The starting design is a helical minibinder of 91 residues, with its first two helices laid across a loop-rich surface of a GAF domain-containing protein from Comamonadaceae. All structures and binding effects described here are computed estimates that only experiments could confirm.

Target sequence: MPIPRSLEGLTATVQTDGAAAAIRYLNDGVAHRFTGLYLLENGVMRNLLLYDKAGEIRPTYLAEVPLETSFCQFVLRDGVFTTSDSALDSRLDGHPYQGVMVSYHGVPWQTSNGEIGGTLCHFDLLPLDISDTEFALLQMAAQLLPAHLPAYPAA

Starting design: MSPSERAVEIIEKKAERLKRALEEGASEREIRVAAEILGHAAYNLRKHFPPEIAEELFEIGERLLEEGVSSEELRELAERALRLMEEVRRA

Here is the predicted structure of the unmutated complex.
């Protein structure tokens, strides 16, 4: 078995192999097909990093999505958003991605200035839960990763 | 609302979105996104329906996700999904 998953392991991965490797590291601990980091820019969520466990052609809508039609809006509004099955989640009735993005577990990340940068999330087209331990690791990653993003000069 | 009723509404709204995009002459990207959304919803929600309906939703979803599907066929697939949901509501 690999070394137990920890902030120390995540930090070492980022420092040695960079942010994309860290996204993969996070994904290895969950069943979710995707782990992604998104930037909020002019009302649009733009994907900066994505790990796809299946390695297949990703849906077109994962690259950019308007904030108001994404689940990211709830992450940024409430500080976290999770659903294990959006098709059963009445909070999402009428939402364009209900039943498409089936599981979603997302946290916000901040720029070096402390402003909202975007979201970091695990998601899948299948219903899935996340353990408290892995969700906590995702939250810690959201604090760590911004300093290592090549698109951010303040890093 | 029950899970099955919610699933019907989800598919209907996404099928209507694709039809509107086609009717209004939306960009190629917007049409592809609408088709992908309907295709994944049809595939993902199959478990909420009887086997015969689930099989048709699978076929609709797979075709929507293929490359090179014409605008006319996309419209036909959306209309087929809507008729299927109408059948479910009448049962």
């Amino acid at each position: 078995m690999p070394i137990p998953r920890s902030l120390e392991g995540l930090t070492a991965t980022v420092q040695t192999d960079g942010a994309a490797a860290a996204i993969r590291y996070l994904n290895d601990g969950v069943a979710h097909r995707f782990t992604g980091l998104y930037l909020l820019e002019n009302g649009v969520m733009r994907n900066l990093l994505l790990y796809d466990k299946a390695g297949e052609i990703r849906p077109t809508y994962l690259a950019e999505v308007p904030l108001e039609t994404s689940f990211c809006q709830f992450v940024l509004r409430d500080g976290v958003f999770t659903t294990s099955d959006s098709a059963l989640d009445s909070r999402l009735d009428g939402h364009p991605y209900q039943g498409v993005m089936v599981s979603y577990h997302g946290v916000p990340w901040q720029t070096s200035n402390g402003e909202i940068g975007g979201t970091l999330c695990h998601f899948d087209l299948l219903p899935l839960d996340i353990s408290d331990t892995e969700f906590a690791l995702l939250q810690m990653a959201a604090q760590l990763l911004p300093a290592h993003l090549p698109a951010y000069p303040a890093a | 609302m029950s899970p099955s009723e919610r699933a019907v509404e989800i598919i209907e709204k996404k099928a209507e979105r694709l039809k509107r995009a086609l009717e209004e002459g939306a960009s190629e990207r917007e049409i592809r996104v609408a088709a992908e959304i309907l295709g994944h919803a049809a595939y993902n929600l199959r478990k909420h329906f009887p086997p015969e309906i689930a099989e048709e939703l699978f076929e609709i979803g797979e075709r929507l996700l293929e490359e090179g599907v014409s605008s006319e066929e996309l419209r036909e697939l959306a209309e087929r999904a809507l008729r299927l949901m109408e059948e479910v509501r009448r049962a």

From binder helix 1, Arg6 forms a salt bridge with target Asp93, while Ile10 and Lys14 meet the surface around target Gln98. Helix 2 runs past target Thr60 and Tyr61 toward the loop bearing Tyr97 and Val100. Edits always refer to the binder, and each variant is built from and compared with the best design so far, the current lead.

The first variant is R6M/I10A/L45Y/H48Q. Arg6 pairs with target Asp93, Ile10 rests on target Ala87 and Gln98, Leu45 grazes the target, and His48 makes no lasting contact. It ranks far worse, with no reliable placement on the target. Losing the salt bridge and shrinking Ile10 are plausible causes, but neither is isolated.

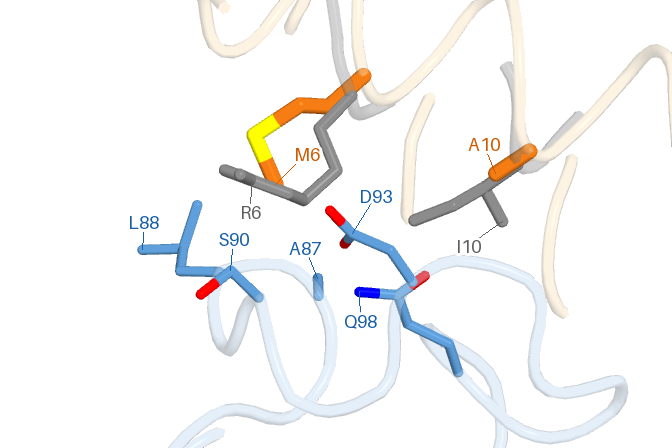
R6M and I10A near target Ala87, Asp93 and Gln98, with old side chains gray, new ones orange and target residues blue. In every panel, a dashed line is a polar contact in that particular model; a bond that most other predictions lack is treated as absent in the text.

H40V replaces a histidine that hydrogen-bonds to target Tyr61 and also touches Pro59 and Leu125. The result ranks far worse. Val40 reaches only target Val100, and binder Asn44 loses some of its contacts. Valine probably lacks both the reach and the polar ring needed to engage the tyrosine.

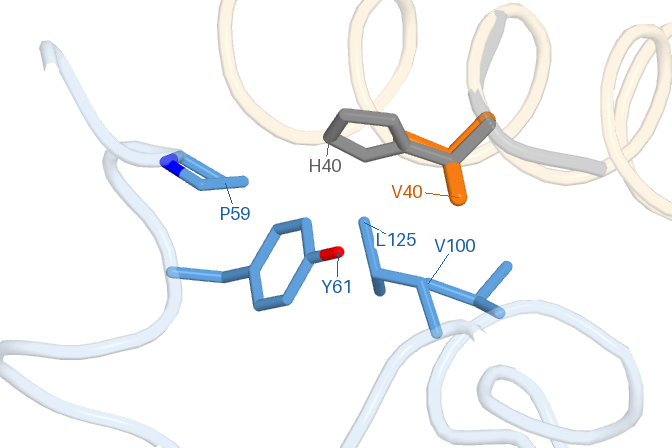
H40V with target Pro59, Tyr61, Val100 and Leu125.

K14W changes a lysine that hydrogen-bonds to the backbone of target Pro96 and Gln98. This variant ranks far worse, and its binding position becomes uncertain. Exposed backbone carbonyls suit a flexible amine that can donate several hydrogen bonds, a role a rigid indole is unlikely to fill.

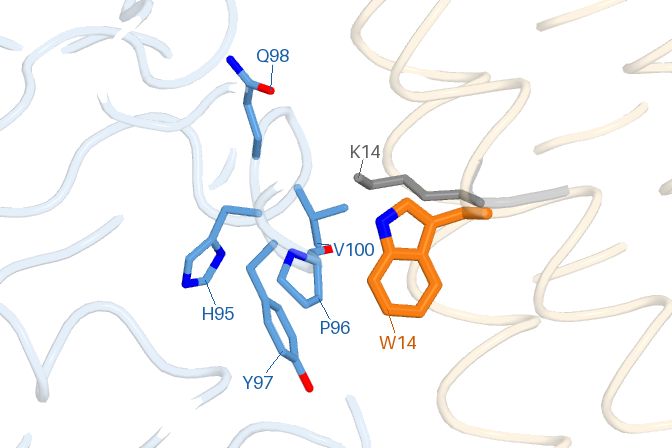
K14W laid onto the earlier design's pose, beside target residues His95 to Gln98 and Val100.

I37L reshapes a side chain lying against target Tyr97 and Val100. It ranks better and becomes the current lead. Leu37 keeps those partners and adds target Tyr61 and Pro96, apparently because branching farther from the backbone lets it span both sides of this hydrophobic patch. Some peripheral contacts lapse, while binder Leu65 now meets target Pro59.

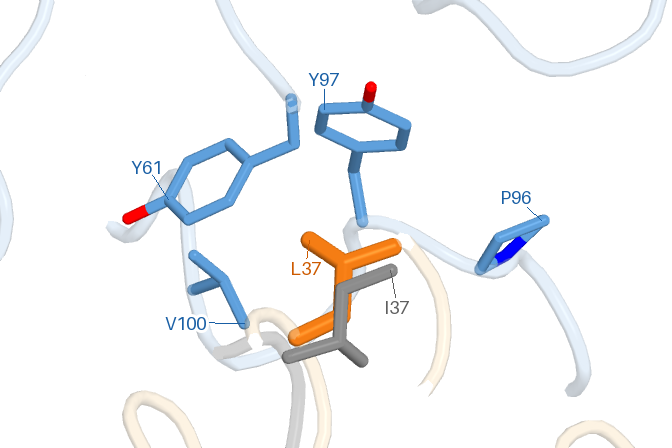
I37L among target Tyr61, Pro96, Tyr97 and Val100.

L37T puts a small polar residue in place of that bridging leucine. The ranking is far worse. Thr37 retains target Pro96, Tyr97 and Val100 but misses Tyr61, and the binder shifts, drawing its Arg29 and Arg32 off target Thr60. The patch seems to need a longer, nonpolar side chain.

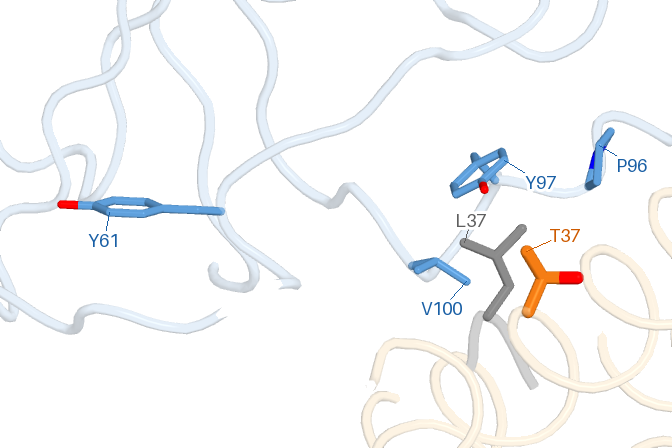
L37T with target Tyr61, Pro96, Tyr97 and Val100.

In N44D, the residue replaced is an asparagine hydrogen-bonded to the backbone of target Gly99 and Val100. Despite the similar shape, the variant ranks far worse and has no dependable docked position. Aspartate cannot donate hydrogen bonds as the amide does, and its charge may be repelled by backbone carbonyls.

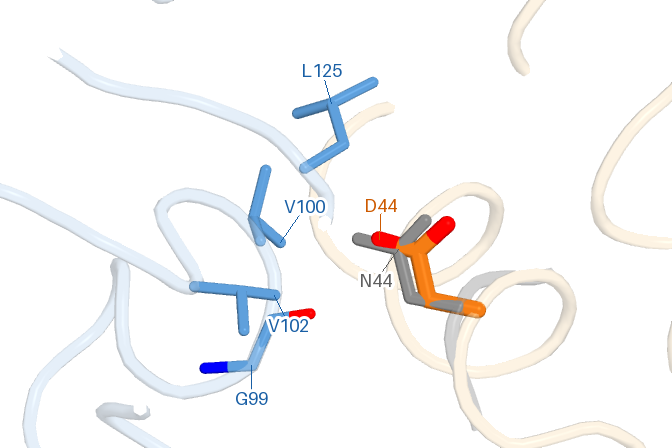
N44D laid onto the earlier design's pose, near target Gly99, Val100 and Val102.

I10F/K14F/E36D/L37Q alters both contacting helices. Ile10 and Lys14 lie along the target's Gln98 region, Glu36 hydrogen-bonds to target Thr60 and Tyr61, and Leu37 fills the hydrophobic patch. The combination ranks far worse, without a credible bound arrangement. Lost hydrogen bonds, added bulk and a polar group in the patch could each contribute.

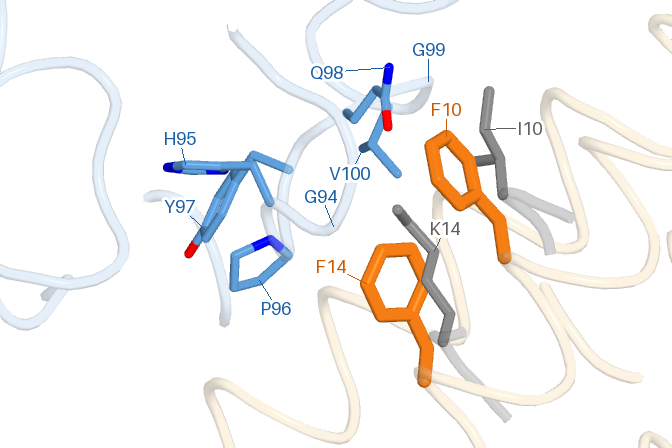
I10F and K14F laid onto the earlier design's pose, along target residues Gly94 to Val100.

I10F alone enlarges the side chain resting on target Ala87 and Gln98. It too ranks far worse, and the model cannot settle on a placement. This edit is thus damaging by itself, perhaps because the space is too tight for an aromatic ring.

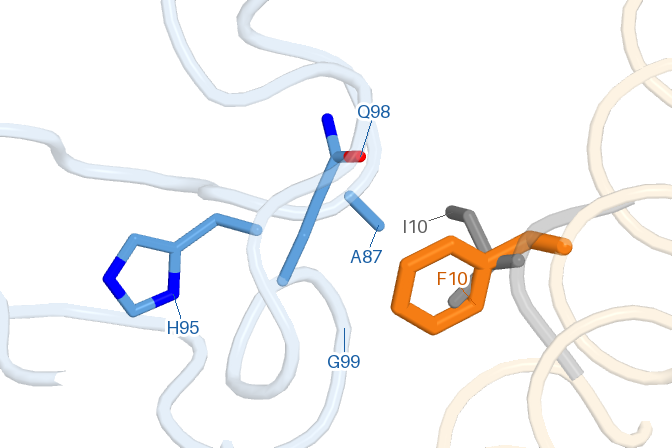
I10F beside target Ala87, His95, Gln98 and Gly99.

Next comes R6K/I10A/L45A/L65F. Arg6 holds target Asp93, Ile10 and more lightly Leu45 touch target Ala87, and Leu65 contacts target Pro59. Ranking far worse, this variant also lacks a trustworthy pose. Keeping a positive charge at position 6 does not suffice here. I10A, shared with the first variant, is a suspect but is never tested alone.

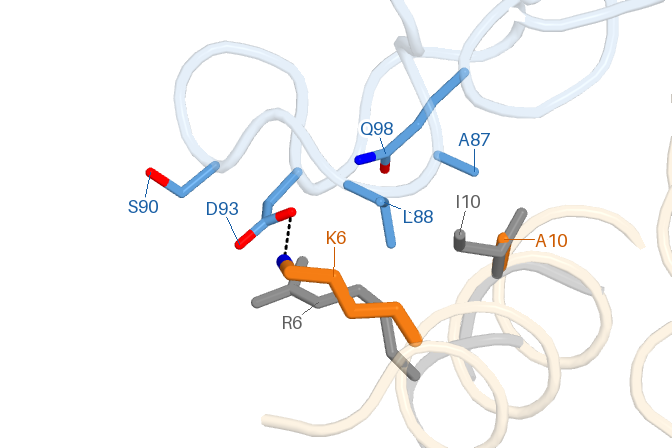
R6K and I10A near target Ala87, Leu88, Asp93 and Gln98.

R29Y/E36G/L37I/H40V rewrites helix 2, where Arg29 bonds to the backbone of target Thr60 and Glu64, and Glu36, Leu37 and His40 all meet target Tyr61. It ranks far worse, leaving the binding mode unresolved. That fits the earlier cost of H40V and the preference for leucine at 37, though the other edits also remove hydrogen-bonding groups.

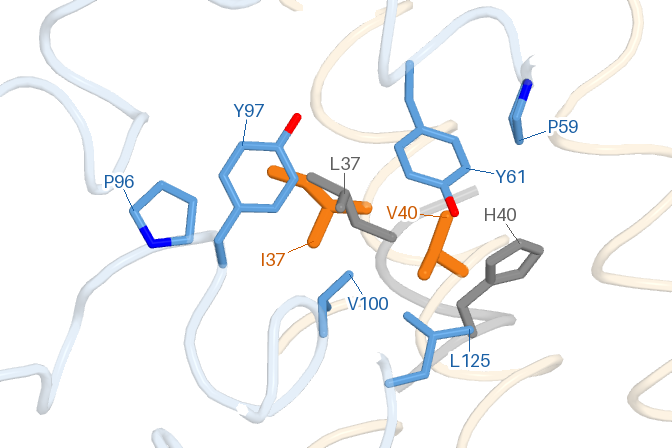
L37I and H40V with target Pro59, Tyr61, Tyr97 and Val100.

I10L/R32M/L37K/N44E changes Ile10 at target Ala87 and Gln98, Arg32 at Thr60, Leu37 in the patch, and Asn44 at the backbone of Gly99 and Val100. The outcome is a far worse ranking, with no convincing complex. A charge in the hydrophobic patch and another acid at position 44 are likely liabilities, although their effects cannot be separated.

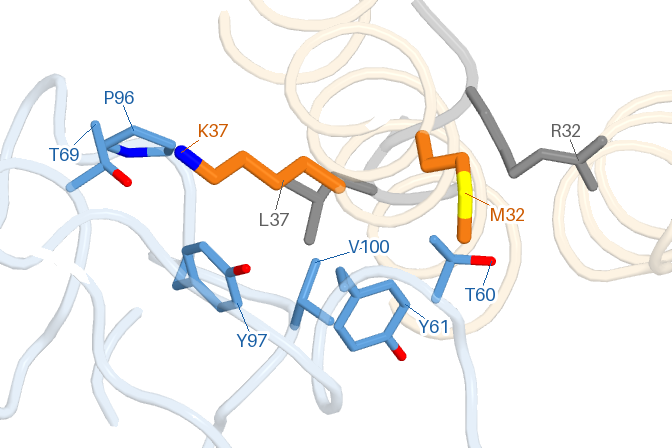
L37K and R32M laid onto the earlier design's pose, near target Thr60, Tyr61, Tyr97 and Val100.

L65A trims a helix 3 leucine that leans on target Pro59. This variant ranks better and is the new current lead. Ala65 only brushes target Ile57, Arg58 and Thr60. Binder Lys14 gains contact with target Pro96, while Glu36 loses its bond to the backbone of target Tyr61. Less bulk at this edge may let the binder settle more comfortably, but the contacts do not clearly explain the gain.

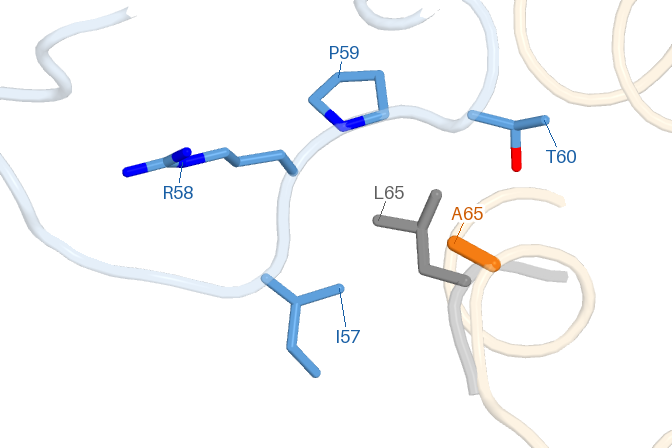
L65A next to target Ile57, Arg58, Pro59 and Thr60.

E62R reverses the charge of a helix 3 residue with no persistent target contact. It ranks about the same and is not kept. The arginine also finds no partner, which probably explains the indifference.

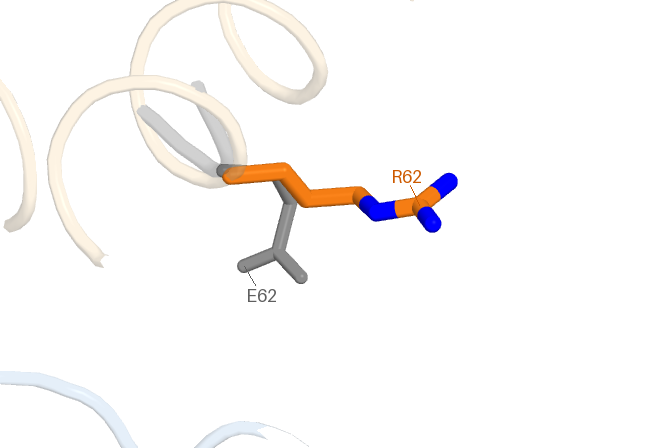
E62R, with no target residue close enough to be drawn.

V8R replaces a helix 1 valine that likewise does not engage the target. The ranking is essentially unchanged, so the current lead stands. Arg8 stays clear of the interface as well.

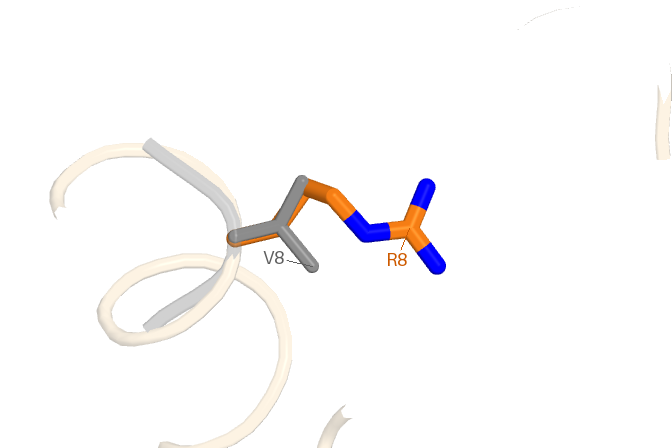
V8R, with no target residue near enough to show.

E52D/E59R/G61A/V88A edits helices 3 and 4, at positions that make no regular contact with the target. It ranks better, and all four edits are carried forward. The new residues also stay off the target, and binder Asn44 loses its bond to target Val100, so contacts do not account for the improvement. Replacing glycine with alanine could steady helix 3, but no single edit can be credited.

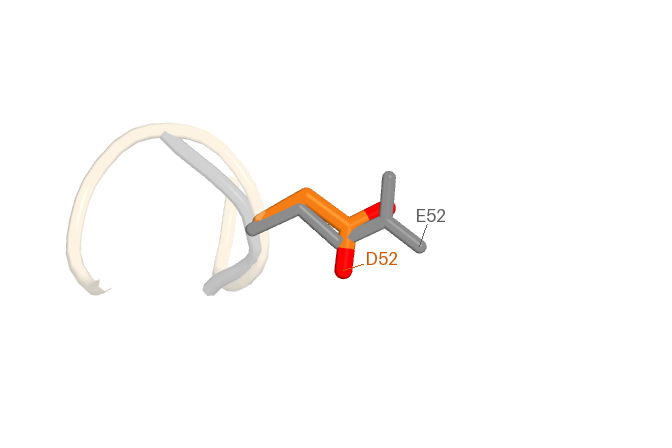
E52D, with no target residue within drawing range.

E36Y replaces the glutamate that hydrogen-bonds to the side chain and backbone of target Thr60 and lies against Tyr61. This variant ranks worse and is set aside. Tyr36 touches target Leu62 instead, binder Arg29 and Arg32 move from target Thr60 to Tyr61, and Leu37 loses its hold on that tyrosine. A new nonpolar contact apparently cannot repay the disrupted polar network.

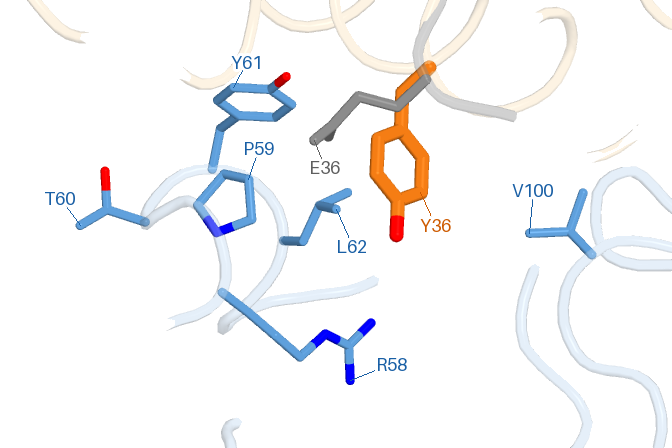
E36Y near target Pro59, Thr60, Tyr61 and Leu62.

The best design overall carries I37L/E52D/E59R/G61A/L65A/V88A. It ranks far better than the start, and its interface is predicted with confidence.

Final design: MSPSERAVEIIEKKAERLKRALEEGASEREIRVAAELLGHAAYNLRKHFPPDIAEELFRIAERLAEEGVSSEELRELAERALRLMEEARRA

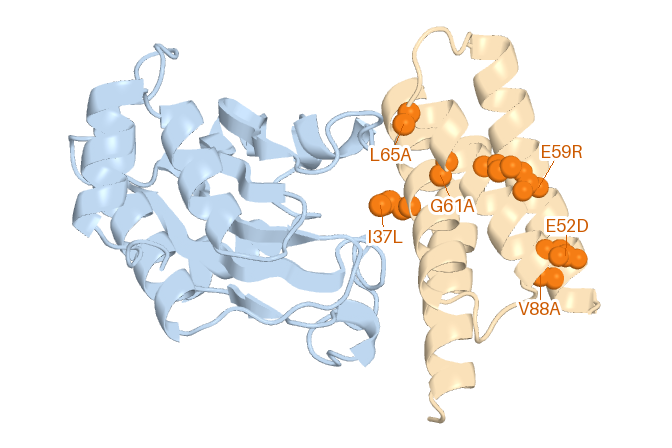
The final complex, with the target pale blue, the binder pale orange and side chains that differ from the start as orange spheres.

For this target, the predictions favor a hydrophobic center ringed by well-matched polar groups. Leucine at binder position 37 spans target Tyr61, Pro96, Tyr97 and Val100 better than isoleucine or threonine. Beside it, His40 hydrogen-bonds to target Tyr61 and Glu36 to Thr60, while Lys14 and Asn44 supply donors to the target backbone between His95 and Gly99. Ile10 suits the space by target Ala87 and Gln98, and a small residue is preferred at 65. Arg6, paired with target Asp93, and Arg29 and Arg32, at target Thr60, are reasonable to retain, though none was edited alone.

The predictions disfavor large aromatics at binder positions 10, 14 and 36, a small polar residue at 37, valine at 40 and an acid at 44. Positions off the interface, such as 8 and 62, appear to leave more freedom.